# Mutations in a minibinder against a phage-related protein

The target was a phage-related protein.

Target sequence: MNEGESMQVQMPKVTIKSDVAMRTVTTKQGTQMPIYSQRAELESEKMRMEIEVIVDGLQQGYSVGAVKFWDVVSDLVPGRFGIDLSRKKTLVDANVSGSSRSLPSPAPASSSKGS

Starting binder sequence: NRREYLRQKRALEAGMRQYGEPIHAMARSGKAPRQVILFYAEELLYYYMMKKFLRRQYDAAQQ

Structure prediction before any mutation:
Amino acid sequence: MNEGESMQVQMPKVTIKSDVAMRTVTTKQGTQMPIYSQRAELESEKMRMEIEVIVDGLQQGYSVGAVKFWDVVSDLVPGRFGIDLSRKKTLVDANVSGSSRSLPSPAPASSSKGS
Amino acid sequence: NRREYLRQKRALEAGMRQYGEPIHAMARSGKAPRQVILFYAEELLYYYMMKKFLRRQYDAAQQ
């Protein structure tokens, strides 16, 4: 009935605040690689804070002022502390209740990695 | 300051496990109510973001 409709958990809102910026990081292997990101504001019932949205390149960013929703369930991955979140955020254009599919795939075999 | 940071970090990580383990178990079972999944995901997100915020504050204090 209304157990989830009126009190339905909503995906956090992410509003893009800046153009894509680039910085260089050194990997564990010592290789330098570029990181492209945009500043954004994350808003949910529990929090409002500035976050970084990782993108694939200077031309791969979202429009400044774009309003997206973070599909947190899609970004759940196995990690050293049980469940962790993917570094790259899955942003969608509409606040979609219940996400489009089931939970992240179960860990295959004996590994804790996601697939 | 560092001791306090580590203590708070561990507490936030415990919160992430508390809400993340049920999600992981639901994925293994293949059966999960949608609203329960979303509730735990939102709680997990809270601890995840608080941990990120804590790290930012700690890094700023080291400057």

Binding was never measured, and every structure and outcome described here is a computed prediction.

1. The first candidate introduced Arg34Pro, Phe39Arg and Leu45Gln into the starting binder, the initial incumbent. Arg34 had rested on target Gly98, Phe39 had grazed target Val9, and Leu45 had sat among target Pro12, Met47, Trp70 and Val72. Predicted affinity was maintained, and the incumbent stayed. The binder shifted, bringing Pro34 onto target Val9 and Arg39 near target Lys46 and Met47, while Gln45 met target Met49 and Ile51 and hydrogen-bonded to target Lys89. These contacts may have offset losses elsewhere, including the salt bridge from binder Glu43 to target Lys46.

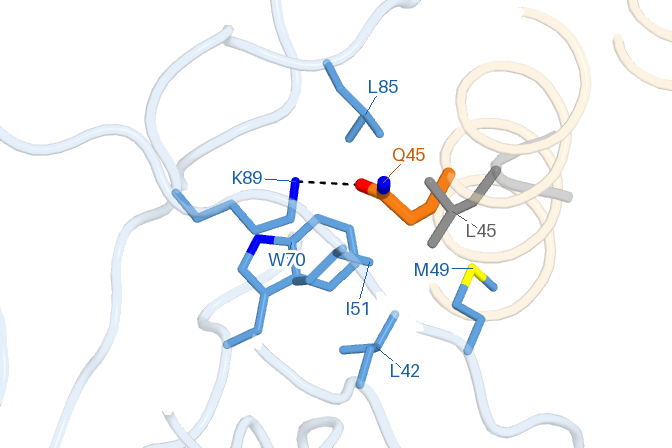
Leu45Gln near target Met49, Ile51, Trp70 and Lys89, with the old binder laid onto the new pose, the old side chain gray, the new one orange and target residues blue. Each close-up shows one of several predicted models, with close polar atoms joined by dashes; some don't hold up in repeat predictions, and the text doesn't count them.

2. His24Tyr changed a residue of the first helix that lay against target Ile83. The candidate behaved in the prediction as a binder equivalent to the incumbent and was not kept. Tyr24 also lay against Ile83, suggesting that one ring could stand in for the other.

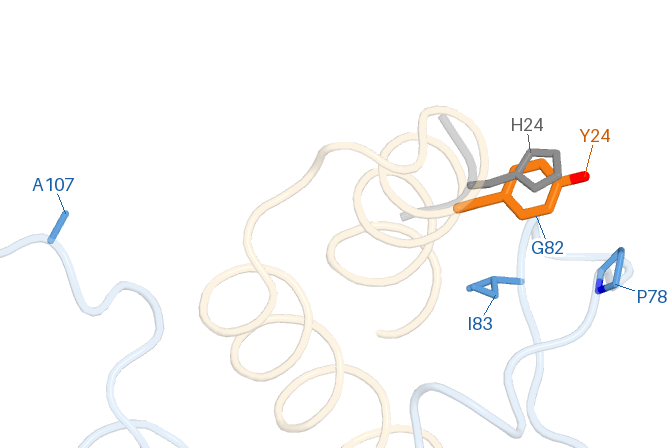
His24Tyr beside target Pro78, Gly82 and Ile83.

3. Glu13Ile, His24Glu and Phe53Arg replaced residues that touched target Phe81, Ile83 and Met49, respectively. The computed binding call was a gain, and this candidate became the incumbent. Each new side chain kept its predecessor's partner, so the contacts did not explain the improvement, and no single mutation could be credited from this comparison.

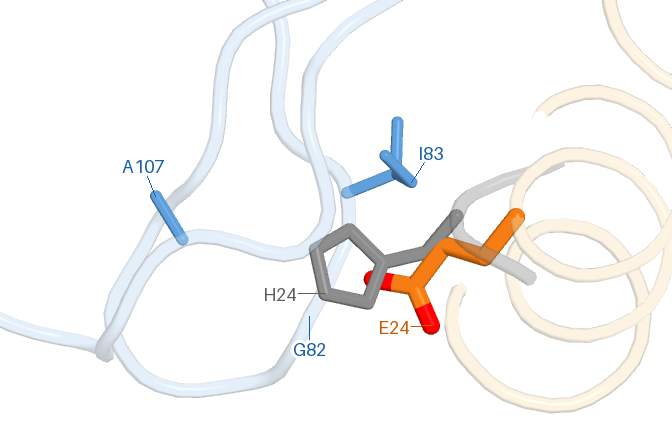
His24Glu beside target Gly82, Ile83 and Ala107.

4. Ile23Lys, Glu42Asp and Tyr48Ile came together. Ile23 had contacted target Leu76 and Tyr48 target Leu85, while Glu42 had skimmed target Val9, Gln10, Ser44, Glu45 and Lys46. The combination seemed unfavorable to predicted binding and was dropped. The binder could not be placed reliably, so its new contacts were unknown. Putting a charge against one leucine and a smaller side chain against another may have weakened the hydrophobic packing.

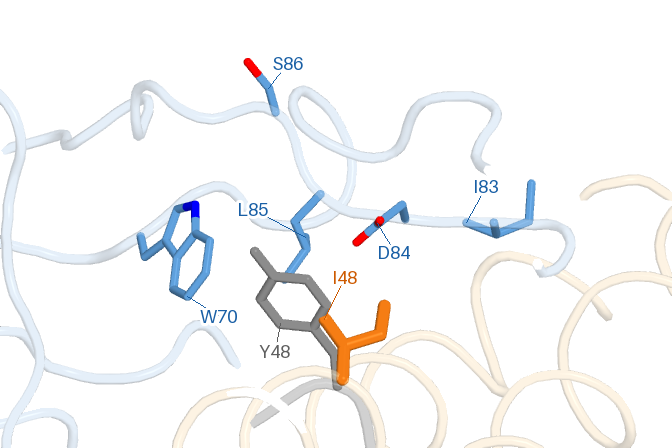
Tyr48Ile with target Trp70, Ile83 and Leu85.

5. The next candidate carried Arg17Trp, Tyr48Thr and Arg56Val. Arg17 had leaned on target Phe81 and Tyr48 on target Leu85, while Arg56 had just reached target Met49 and Glu50. The binder was predicted to lose affinity relative to the incumbent, which remained. Trp17 covered target Phe81 and Gly82, Thr48 still met Leu85, and Val56 had no lasting partner. Binder Met16, Glu43 and Tyr46 lost contacts with target Asp84, Lys46 and Met47, respectively. A smaller residue at position 48, shared with candidate 4, was a plausible but unisolated cause.

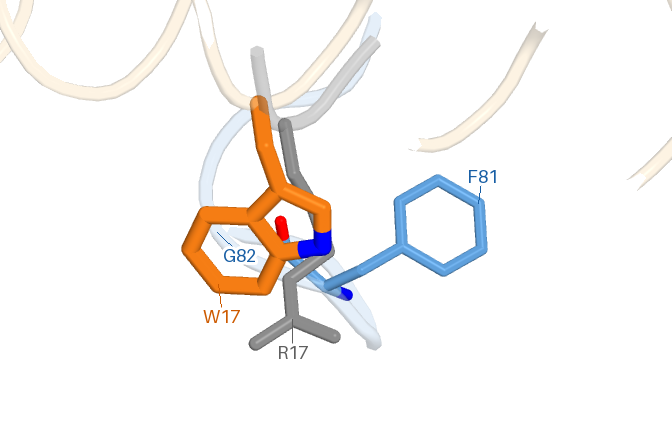
Arg17Trp beside target Phe81 and Gly82.

6. Arg17Ala removed most of a side chain that rested on target Phe81. In summary, the modelled change was neutral, and Arg17 was retained. Ala17 only brushed the ring, which implied that the long arginine contributed little in this setting.

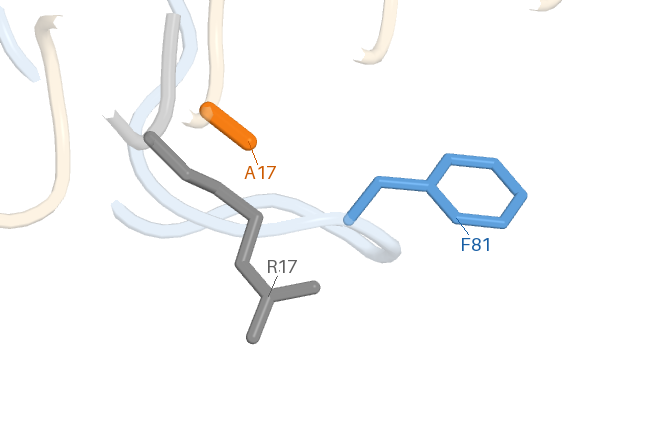
Arg17Ala beside target Phe81.

7. Arg56Met altered a position late in the second helix, in marginal contact with target Met49 and Glu50. With the incumbent as reference, computed affinity held steady, and the mutation was not adopted. Met56 made no persistent contact, consistent with a peripheral position whose charge mattered little.

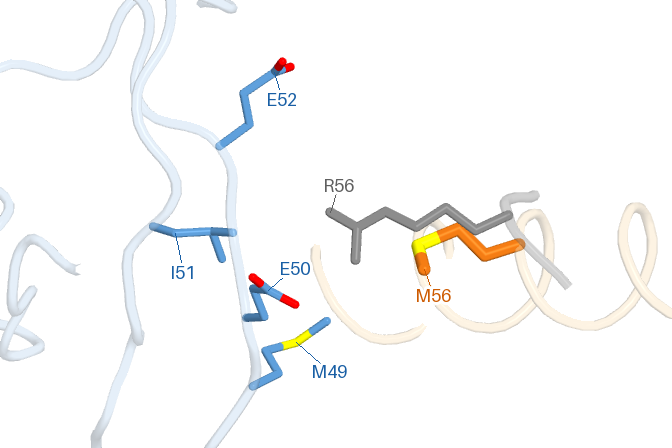
Arg56Met near the target stretch from Met49 to Glu52.

8. Phe39Tyr added a hydroxyl to a ring that lightly touched target Val9. The variant was modelled as a binder on a par with the incumbent, so Phe39 stayed. Tyr39 settled more fully against Val9, but that extra contact was apparently too modest to matter.

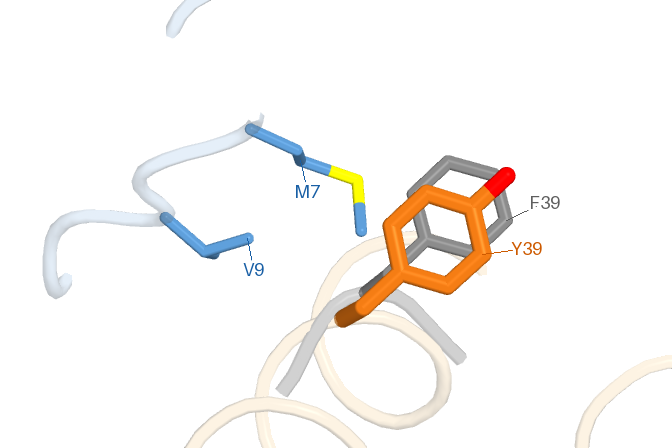
Phe39Tyr beside target Met7 and Val9.

9. Glu42Leu replaced the second-helix carboxylate that lay loosely among target Val9, Gln10, Ser44, Glu45 and Lys46. The predicted binding call was a large gain, and the candidate became the incumbent. Leu42 nestled against target Val9 and Pro12. Binder Arg34 gained a salt bridge to target Asp71, and binder Phe39 and Ala41 engaged target Val9 and Leu76, although binder Leu45 and Tyr46 let go of target Pro12 and Met47. The likely benefit was the removal of a negative charge from a partly nonpolar site near Glu45, since a carboxylate is costly to strip of water.

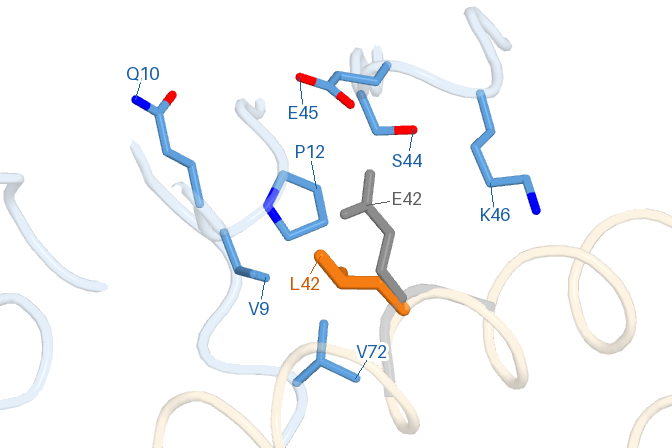
Glu42Leu among target Val9, Pro12, Glu45 and Lys46.

10. Leu44Phe enlarged a second-helix residue seated on target Ile83 and Leu85. Placed in the incumbent, it appeared unfavorable to computed binding and was set aside. Phe44 kept both partners and reached target Phe81, which binder Met16 and Glu21 also engaged. However, binder Ile23 left target Leu76, and binder Glu24 moved from target Ile83 to Gly82. The ring probably repositioned the first helix, at a cost that the new contacts did not repay in this background.

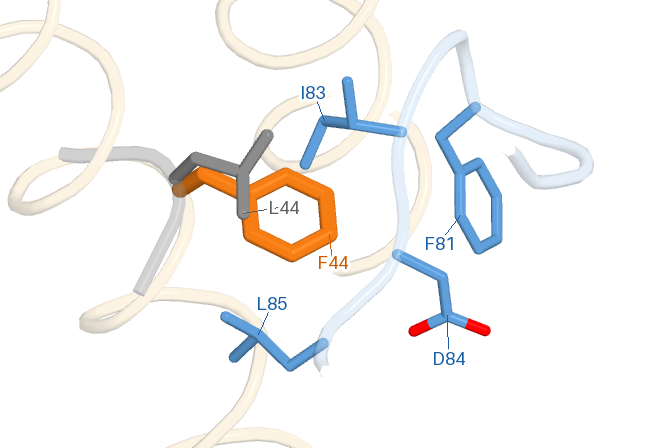
Leu44Phe beside target Phe81, Ile83, Asp84 and Leu85.

11. Glu24His restored the starting residue where glutamate lay against target Ile83. After this mutation the binder was expected to show lower affinity than the incumbent, and Glu24 stayed. His24 held no stable contact, and the salt bridge between binder Arg34 and target Asp71 disappeared. This suggested that Glu24 had contributed in candidate 3. Histidine and tyrosine had both reached Ile83 in earlier backgrounds, however, so that contact alone did not explain the preference.

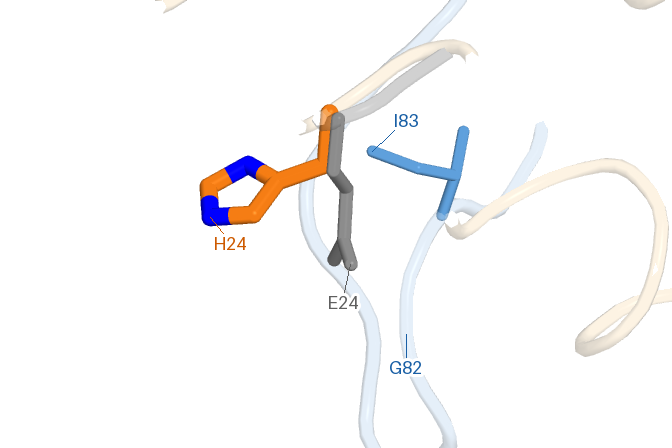
Glu24His beside target Gly82 and Ile83.

12. Ile13Glu, Glu21Ala and Leu42Asn were combined. Ile13 had grazed target Phe81, Glu21 had lacked a regular partner, and Leu42 had rested on target Val9 and Pro12. The prediction amounted to a neutral change, leaving the incumbent in place. Glu13 still grazed Phe81, Ala21 remained free, and Asn42 hydrogen-bonded to the backbone of target Gln10. Binder Leu45 and Tyr46 recovered target Pro12 and Met47. Unless the other mutations masked a cost, position 42 seemed to need an uncharged side chain more than a strictly hydrophobic one.

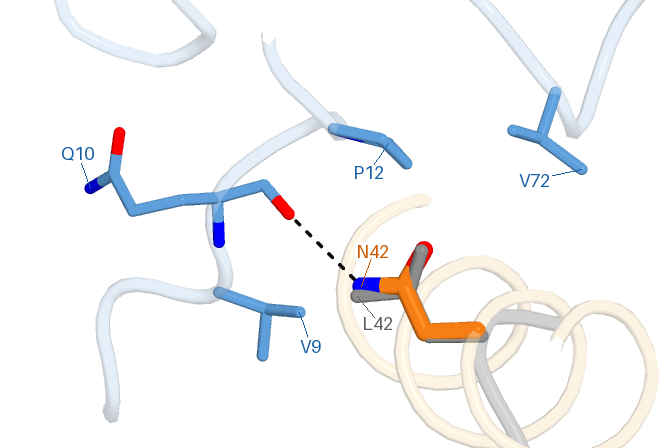
Leu42Asn among target Val9, Gln10, Pro12 and Val72.

13. Ile13Glu was next joined by Ala27Leu and Leu44Phe. Ile13 had been at the edge of target Phe81, Ala27 had made no sustained contact, and Leu44 had sat on target Ile83 and Leu85. Predicted affinity increased, and this candidate became the incumbent. Glu13 lay on Phe81 and formed a salt bridge with target Arg80, Leu27 reached target Leu76, and Phe44 spanned target Ile83, Asp84 and Leu85. The first helix rearranged its contacts as in candidate 10, with binder Ile23 again leaving Leu76. Leu27 may have filled that vacancy and made the phenylalanine affordable, although it was not tested alone.

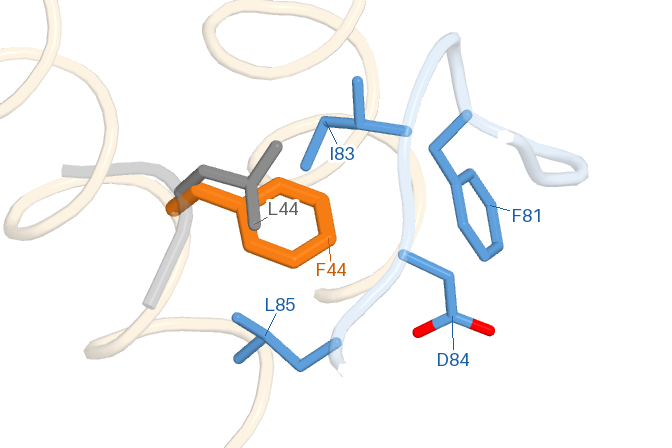
Leu44Phe, here accompanied by Ile13Glu and Ala27Leu, beside target Phe81, Ile83, Asp84 and Leu85.

14. Glu21Met, Phe39Leu and Arg56Lys followed. Glu21 had shared a backbone hydrogen bond with target Phe81, Phe39 had covered target Met7 and Val9, and Arg56 had skirted target Met49 and Glu50. The candidate behaved as the incumbent's equal in the model and was not carried forward. Met21 kept the hydrogen bond, which needs no particular side chain, and added packing against Phe81. Leu39 retained only Val9, Lys56 had no steady partner, and binder Ala41 lost target Leu76. Small gains and losses may have cancelled.

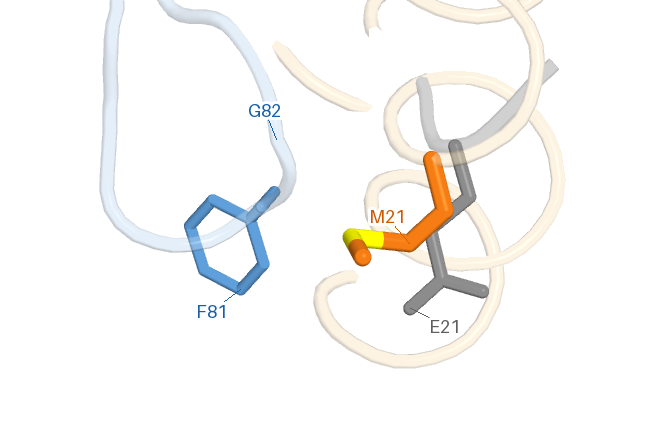
Glu21Met beside target Phe81 and Gly82.

15. Met16Leu, Glu21Ala and Met50Arg were made together. Met16 had pressed on target Phe81, Glu21 had bonded to its backbone, and Met50 had faintly touched target Met49. The computed binding call was no change, and the incumbent stood. Leu16 preserved the packing, Ala21 kept only a glancing contact, and Arg50 did not engage the target. New contacts from binder Phe44 to target Phe81 and from binder Arg53 to the backbone of target Arg48 possibly compensated for the lost hydrogen bond.

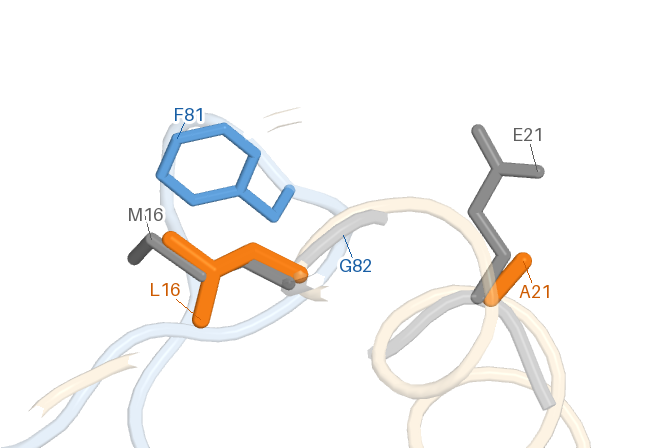
Met16Leu and Glu21Ala beside target Phe81 and Gly82.

16. Glu13Gln neutralized the residue that paired with target Arg80 and rested on target Phe81. The mutation seemed inconsequential for predicted binding and was not kept. Gln13 held Phe81 without the salt bridge, while binder Lys51 no longer lay close to the like charge of Arg80. Either the ion pair was worth little, or relief of that repulsion balanced its loss.

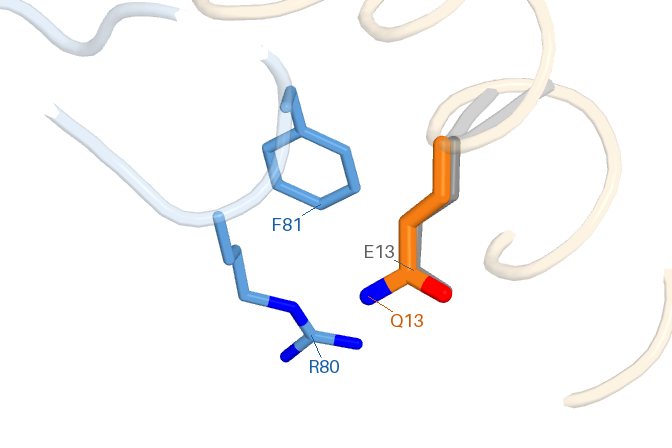
Glu13Gln beside target Arg80 and Phe81.

The best design overall was candidate 13, which differed from the start by His24Glu, Ala27Leu, Glu42Leu, Leu44Phe and Phe53Arg. It was predicted to bind far better than the starting binder, with a confidently modelled interface.

Final binder sequence: NRREYLRQKRALEAGMRQYGEPIEAMLRSGKAPRQVILFYALEFLYYYMMKKRLRRQYDAAQQ

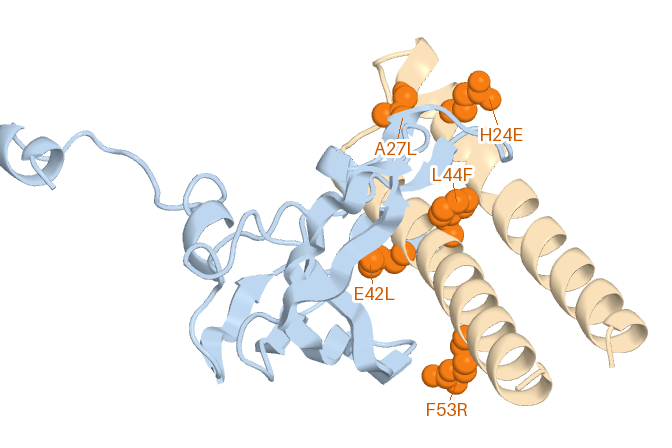
The whole final complex, with the target pale blue, the binder pale orange and the side chains that differ from the start shown as orange spheres.

Against this target, the predictions favored a largely nonpolar face spread over both binder helices. The clearest preference was for an uncharged residue at binder position 42, beside target Val9 and Pro12. Leucine gave the largest predicted gain there, and asparagine appeared acceptable in combination. Along the same helix, binder Leu45 and Met49 covered target Met47 and Trp70, binder Tyr48 covered target Leu85, and binder Arg34 paired with target Asp71.

On the first helix, the predictions preferred glutamate to histidine at position 24. They favored phenylalanine at position 44 only in a combination that also placed Leu27 against target Leu76 and restored Glu13. Binder positions 13, 16, 17 and 21, around target Phe81, tolerated substitution, as did positions 39, 50 and 56. The predictions argued against glutamate at position 42, against enlarging residue 44 by itself and, less certainly because other mutations were present, against shrinking Tyr48 or placing a charge at position 23.